Student: The target is an EthD family reductase from Sphingomonadaceae.

Target sequence: MYAIVGMLKRPPEWSRAQFRSWWLEEHAEIAKKLPGLRRYTVHPPTDAFDAVSGKLEGEPSQDGLAFLWFDDKEAAEAAFASPQGEHDRVTFGRTGVSVIIFGTAESREMLG

Starting minibinder: RRVERMEEIIRRFAEERGASVERLLRFEEGDNLLFLFKVDGKWYALYIDEDGEIAFFRVSDLEDAFQ

Folding the sequences together gives this model.
């Protein structure tokens, strides 16, 4: 399995509630239709921390984390190149939600 | 250097809580780095963008992504 990991940030004119409504209700229906998609999970942030002190601080500066699972990297690439992938990108452009995309081929697991 | 500094942040975070890092996943895209890690049964994201801006937050139900 191959995962695409997305880090999402709402546009400055949206509240978190507006973002979550769009993300979980409207965008989710578009993302679910990506060809070859095997699993789709979304993970909103809760508590935010200061990186230096490690203590609770303020509000999260990113608004969501999403995992999209495919059979392999080629299947993921084909999905995002498809008409449904174009529709997905247009939705981000229309709303101003930004996303940074990571692939799992570059992940490293450590055991503690 | 960014990797080492972010890993140190994660290690200290676990130590301050009296725990160890149970899992640590690193993702890279250009100059953007994302760490997803588990401490004391909870998942966190530590993210640094290409401009050096850091986000550090607890992430809900991340275990479901790995089923």
């Amino acid at each position: 399995m191959y995962a695409i990991v997305g880090m999402l940030k709402r546009p400055p004119e949206w509240s978190r509630a507006q973002f979550r409504s769009w993300w979980l209700e409207e965008h989710a229906e578009i993302a679910k239709k990506l060809p070859g998609l095997r699993r789709y999970t979304v993970h909103p942030p809760t508590d935010a921390f200061d990186a230096v002190s490690g203590k609770l601080e303020g509000e999260p500066s990113q608004d969501g984390l999403a995992f999209l699972w495919f059979d392999d990297k080629e299947a993921a690439e084909a999905a995002f190149a498809s008409p449904q992938g174009e529709h997905d990108r247009v939705t981000f452009g229309r709303t101003g939600v930004s996303v940074i995309i990571f692939g799992t081929a570059e992940s490293r697991e450590m055991l503690g | 250097r960014r990797v080492e500094r972010m890993e140190e942040i994660i290690r200290r975070f676990a130590e301050e809580r009296g725990a160890s890092v149970e899992r640590l996943l690193r993702f890279e895209e250009g100059d953007n780095l994302l760490f997803l890690f588990k401490v004391d049964g909870k998942w966190y994201a530590l993210y640094i963008d290409e401009d050096g801006e850091i986000a550090f937050f607890r992430v809900s139900d991340l275990e479901d992504a790995f089923q």

All structures and binding outcomes here are computed predictions, not laboratory measurements.

In the first trial, is the binder with F56L and F57W worth synthesizing for tighter binding?

Tutor: Likely yes; predicted binding improves. In the binder's fourth strand, Leu56 keeps the backbone hydrogen bond to target Phe49. Trp57 meets the same target residues as before: Met7, Pro45, Pro60 and Gln62. Its larger ring may fill that space better, though neither mutation is isolated. This becomes the current lead.

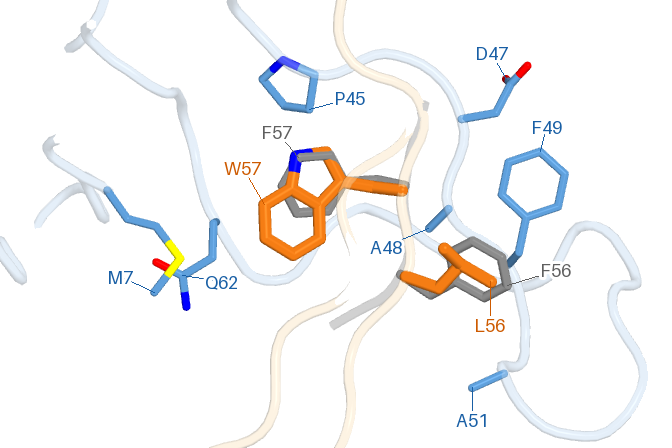
F56L and F57W near target Met7, Pro45 and Phe49, with old side chains gray, new ones orange and target residues blue. These views use one predicted model apiece and draw its polar contacts as dashes; the description keeps to bonds found in a majority of the models.

Student: With F13H and F66Y, is binding tightened or loosened?

Tutor: Greatly loosened, by prediction. In the binder's first helix, His13 keeps target Phe49 but loses Gly54, perhaps being too small and polar. In its second helix, Tyr66 still touches target Phe67 and Trp69, but neighboring binder Ala65 loses its hydrogen bond to Trp69.

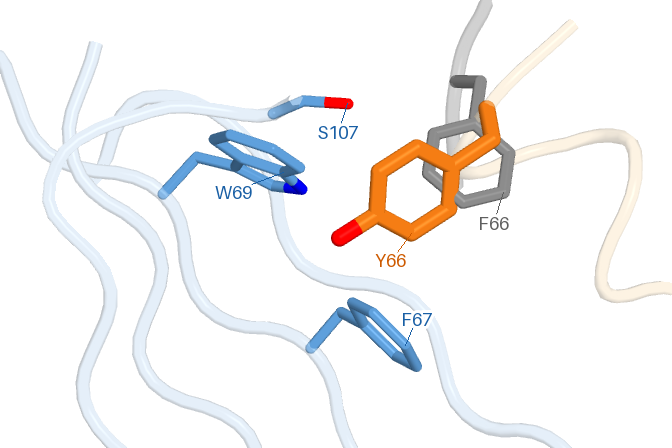
F66Y beside target Phe67 and Trp69.

Student: What consequence do R26H and L62I have?

Tutor: Predicted binding weakens. His26, in the binder's first strand, gains a backbone hydrogen bond to target Glu106. Ile62, in its second helix, keeps target His43 and Phe67. These contacts don't explain the decline.

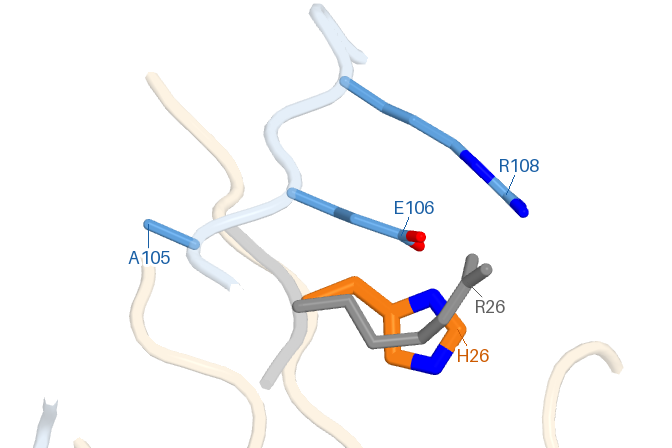
R26H near target Ala105, Glu106 and Arg108.

Student: Consider L25M and E29L. Do they raise, lower or preserve binding?

Tutor: They roughly preserve predicted binding. In the binder's first strand, Met25 newly reaches target Ser107, while Leu29 keeps target Ile100 but loses Phe102. Gains and losses may cancel, and the current lead stays.

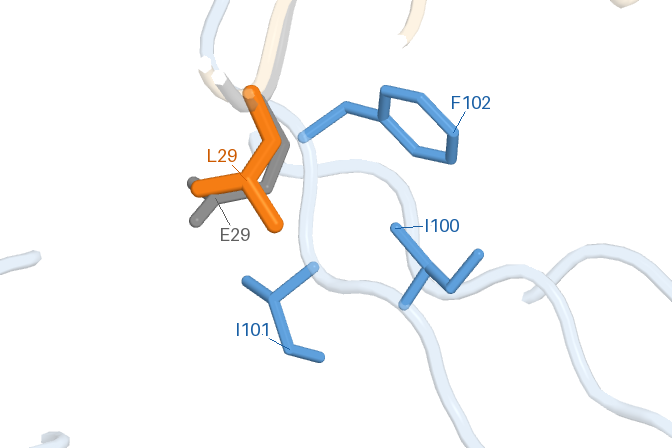
E29L beside target Ile100, Ile101 and Phe102.

Student: How do L24V and S60D change affinity?

Tutor: They are predicted to lower it. The binder's shorter Val24 only grazes target Met110. Its loop residue Ser60 hydrogen-bonded to target His43 and Pro44, and Asp60 loses those bonds, suggesting a carboxylate fits poorly against this backbone.

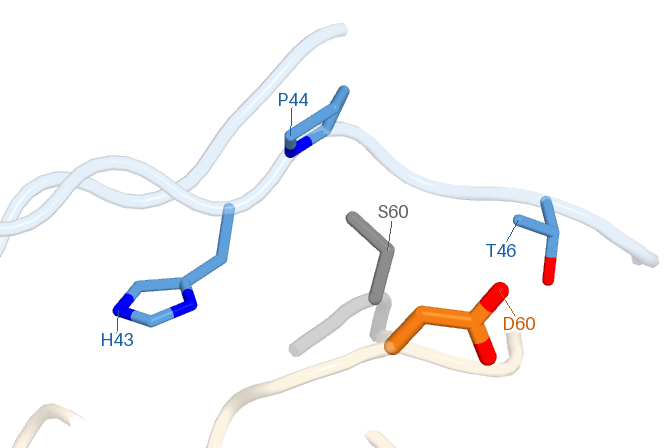
S60D near target His43, Pro44 and Thr46.

Student: Is the S60P and A65V variant worth making?

Tutor: No, it is expected to bind worse. Binder Pro60 rests against target Pro44, Pro45 and Thr46, but without an amide hydrogen or hydroxyl it cannot hydrogen-bond to Pro44 as serine did. Binder Val65 touches target Trp69 but loses the hydrogen bond to it.

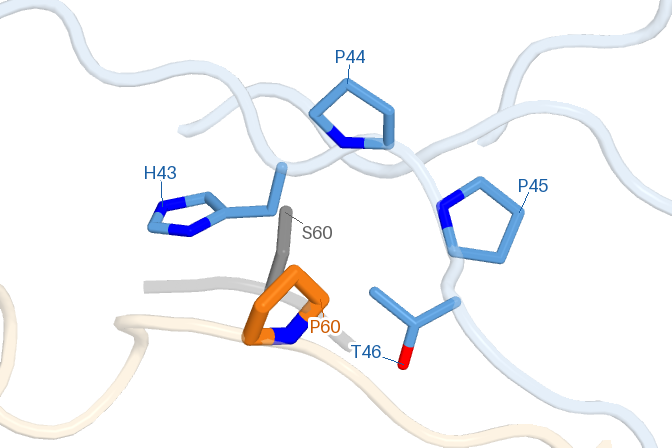
S60P beside target His43, Pro44, Pro45 and Thr46.

Student: Do Y47V and R58K tighten or loosen binding?

Tutor: They loosen it, according to the prediction. In the binder's third strand, Val47 keeps target Met7 but loses Ile100, plausibly lacking tyrosine's reach. Binder Lys58 retains the backbone hydrogen bonds to target Thr46 and Asp47.

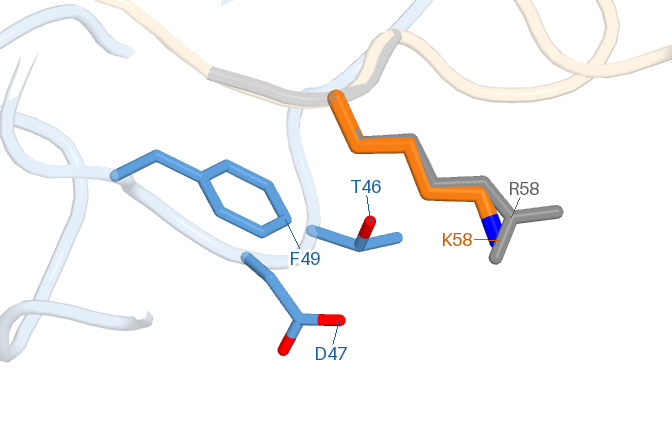
R58K near target Thr46, Asp47 and Phe49.

Student: What follows from E16K with R26H?

Tutor: Predicted binding is essentially unchanged. Lys16, in the binder's first helix, leans on target Ser53, which glutamate only brushed. Binder His26 hydrogen-bonds to target Ala105 and touches Met110. Since R26H seems tolerated here, L62I may have caused the earlier decline.

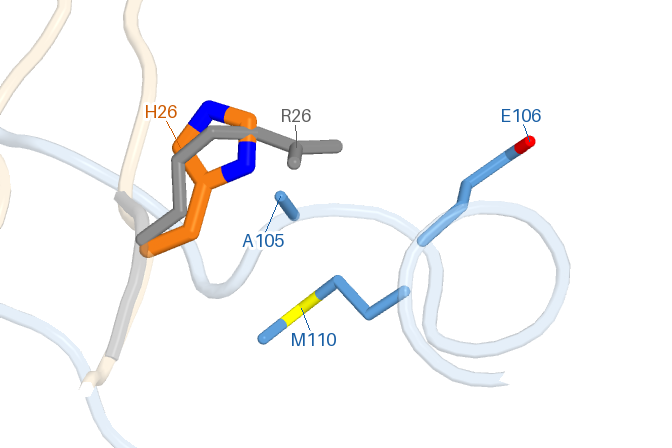
R26H near target Ala105, Glu106 and Met110.

Student: Do V59Q and L62T raise, lower or preserve binding?

Tutor: They lower predicted binding sharply. Gln59, in the binder's fourth strand, still meets target His43 and Leu65, but brings a polar amide to a largely nonpolar patch. Binder Thr62 loses leucine's contacts with target His43 and Phe67.

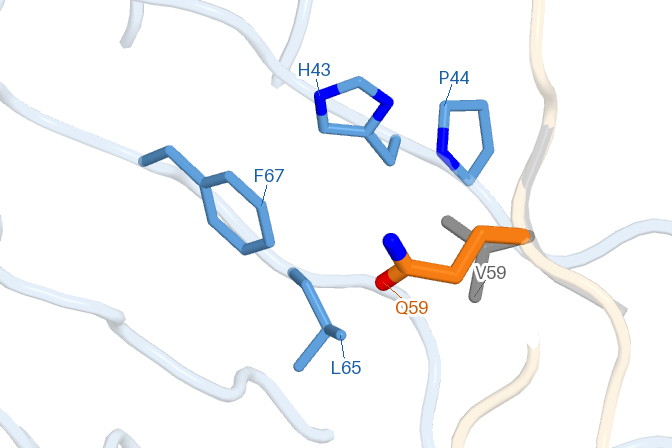
V59Q beside target His43, Leu65 and Phe67.

Student: How is affinity affected by N32L with L62T?

Tutor: Modelled affinity falls a long way. Leu32, in the binder's second strand, touches target Phe102 as asparagine did, while binder Thr62 again has no steady partner. Two large drops sharing L62T suggest threonine is too short and polar there.

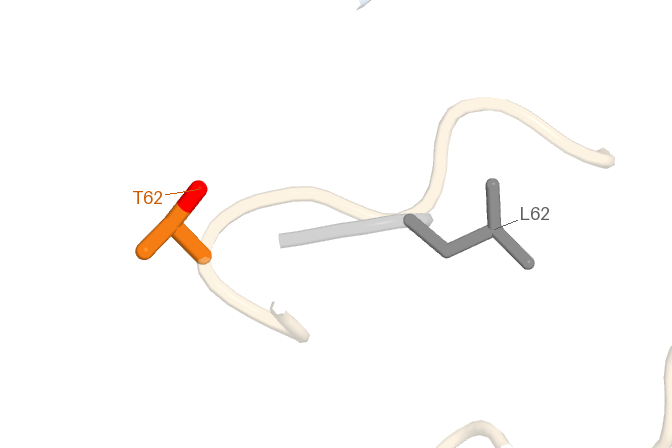
L62T, with the old binder laid onto the new pose and no target residue close enough to draw.

Student: Would F13V with A55Q be worth synthesizing?

Tutor: No, its predicted binding is worse. Gln55, in the binder's fourth strand, gains a hydrogen bond to target Ser61, but binder Val13 loses both target Phe49 and Gly54. Both replacements of Phe13 shed contacts, suggesting its large ring matters.

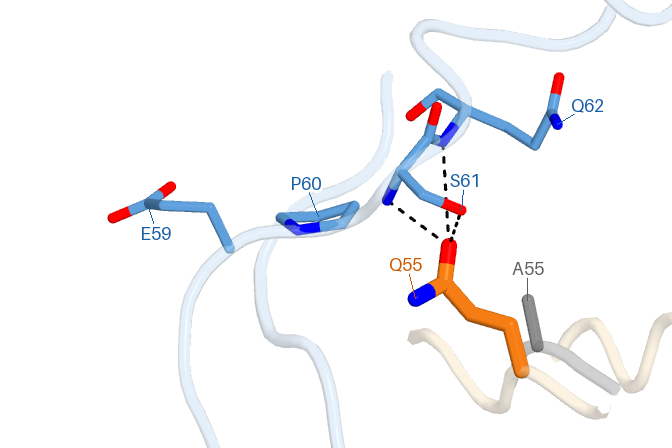
A55Q near target Pro60, Ser61 and Gln62.

Student: With E29H and L36W, is binding tighter or looser?

Tutor: Much looser, in the prediction. Binder His29 adds a hydrogen bond to target Ile101. Trp36, in the binder's second strand, adds target His43 to Leu65 and Phe67. Yet binder Leu24, Asn32 and Val59 each lose a contact, so the bulky tryptophan may crowd the interface.

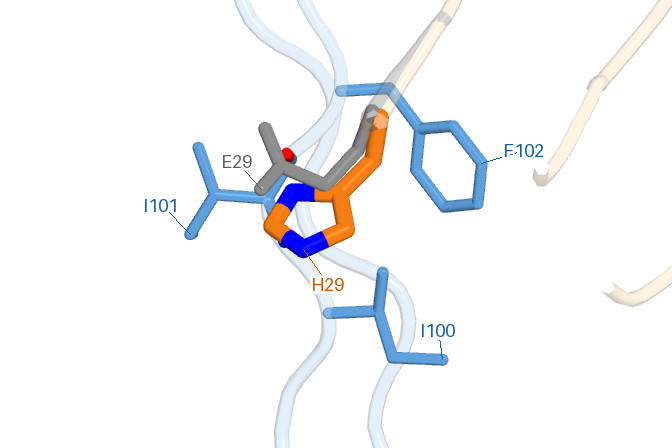
E29H beside target Ile100, Ile101 and Phe102.

Student: What consequence do Y47I and W57H have?

Tutor: Computed binding becomes weaker. Binder Ile47 loses target Ile100, as valine did. Binder His57 hydrogen-bonds to the backbone of target Ser61 but gives up Met7. A polar bond may not repay the lost hydrophobic contact.

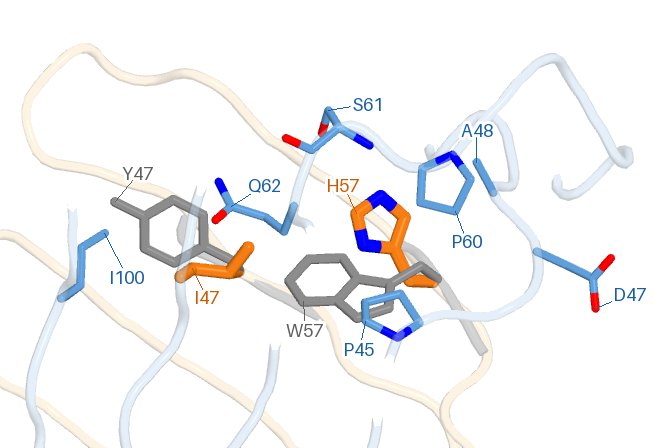
W57H and Y47I near target Pro45, Ser61, Gln62 and Ile100.

Student: Consider V21I and L62P. Is binding raised, lowered or preserved?

Tutor: It is predicted to drop steeply. Ile21, in a binder loop, newly reaches target Met110. Binder Pro62 loses target Phe67 and scarcely meets His43. Every replacement of Leu62 has accompanied a decline, suggesting that leucine's shape matters as well as its hydrophobicity.

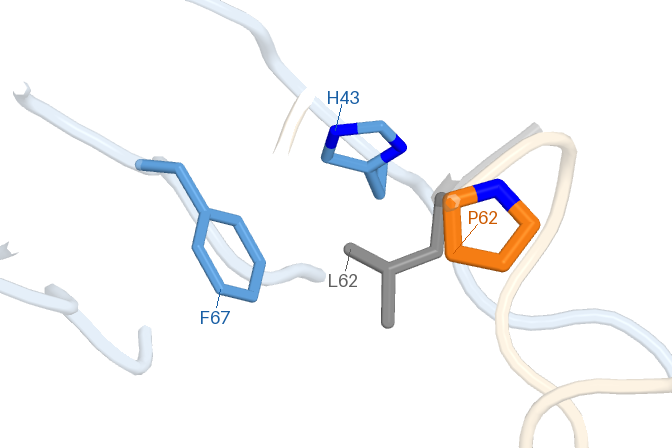
L62P near target His43 and Phe67.

Student: How do A55S and D61G change affinity?

Tutor: They raise predicted affinity. Binder Ala55 only skimmed target Ser61, whereas Ser55 hydrogen-bonds to both its side chain and backbone. Gly61, in a binder loop, keeps the bond to target His43 and may ease the turn. Either could be responsible, and both enter the current lead.

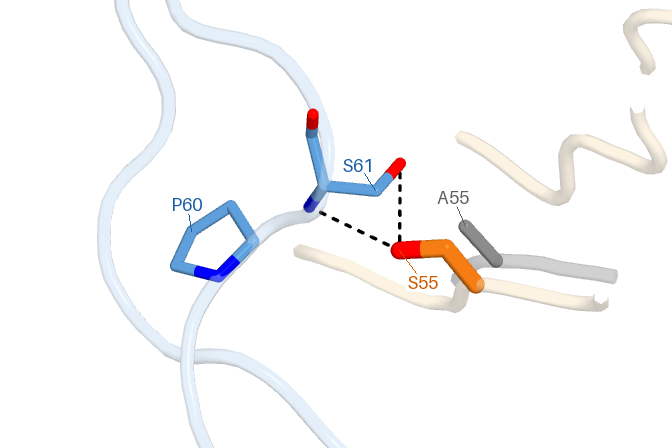
A55S beside target Pro60 and Ser61.

Student: Is adding E16K and A65V worthwhile?

Tutor: No, weaker binding is expected. Binder Lys16 hydrogen-bonds to the backbone of target Ser53. Binder Val65 trades target Phe67 for Thr41 and again loses the Trp69 hydrogen bond. E16K appeared tolerated earlier, so the branched valine is the likelier cause.

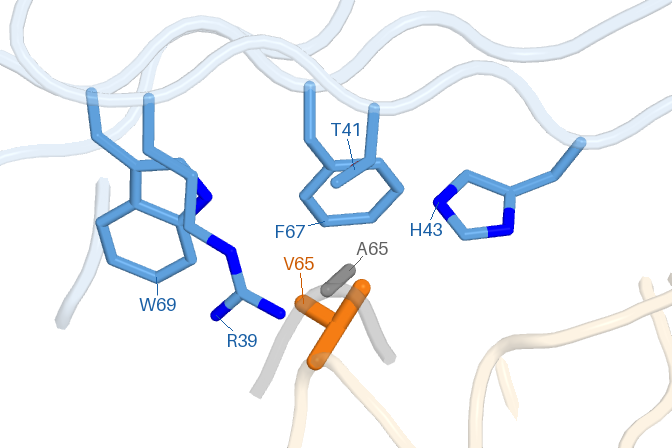
A65V near target Thr41, Phe67 and Trp69.

Student: Do L25V and F27Y tighten or loosen binding?

Tutor: The prediction is looser binding. In the binder's first strand, Val25 stays peripheral, while Tyr27 keeps target Val5 and Phe102 but swaps Thr104 for Ser107. Its hydroxyl gains no hydrogen bond and may suit this nonpolar patch poorly.

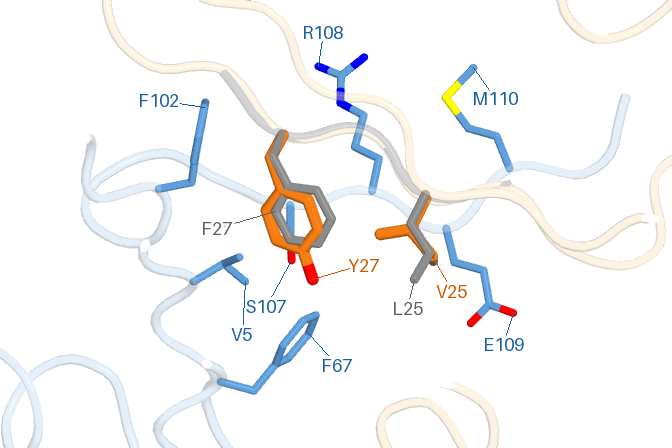
F27Y and L25V near target Val5, Phe102, Ser107 and Arg108.

Student: What do R23E and S55V do to binding?

Tutor: Predicted binding becomes far weaker. In the binder's first strand, Glu23 loses arginine's salt bridge to target Glu109 and may repel it. Binder Val55, lacking a hydroxyl, loses both hydrogen bonds to target Ser61.

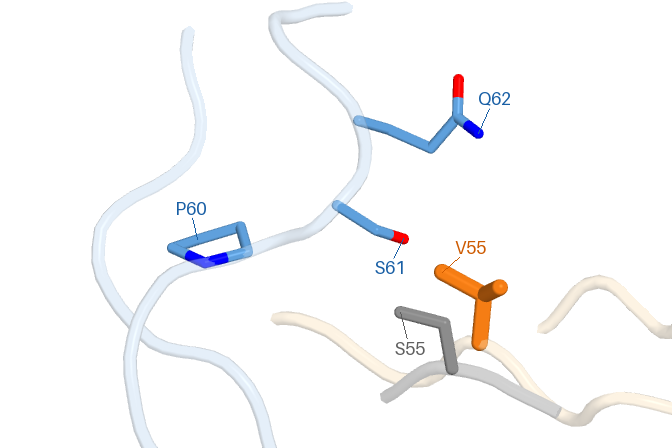
S55V near target Pro60, Ser61 and Gln62.

Student: Which design is best overall?

Tutor: The one carrying A55S, F56L, F57W and D61G, which is predicted to bind better than the start, with a confidently modelled interface.

Its sequence: RRVERMEEIIRRFAEERGASVERLLRFEEGDNLLFLFKVDGKWYALYIDEDGEISLWRVSGLEDAFQ

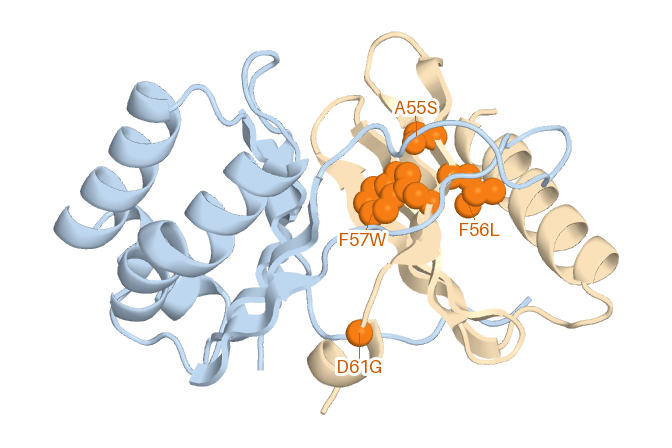
The final complex, target pale blue and binder pale orange, with side chains that differ from the start as orange spheres.

Student: What does this target want from a binder?

Tutor: Mutations came in pairs, so individual preferences are inferred. The predictions favor nonpolar side chains against the target's strands: binder Phe27 on target Val5 and Phe102, Leu36 on target Leu65 and Phe67, and Leu62 on target His43 and Phe67. Large aromatics suit binder positions 47 and 57, near target Met7, and position 13, against target Phe49.

They also favor backbone pairing of binder Leu56 and Arg58 with the target loop from Thr46 to Phe49. Small hydroxyl side chains suit binder positions 55 and 60, facing target Ser61 and Pro44 respectively, and a positive residue suits position 23, opposite target Glu109.

They disfavor replacing binder Leu62, shrinking its aromatics, adding bulk at positions 36 or 65, and giving up either serine's hydrogen bonds.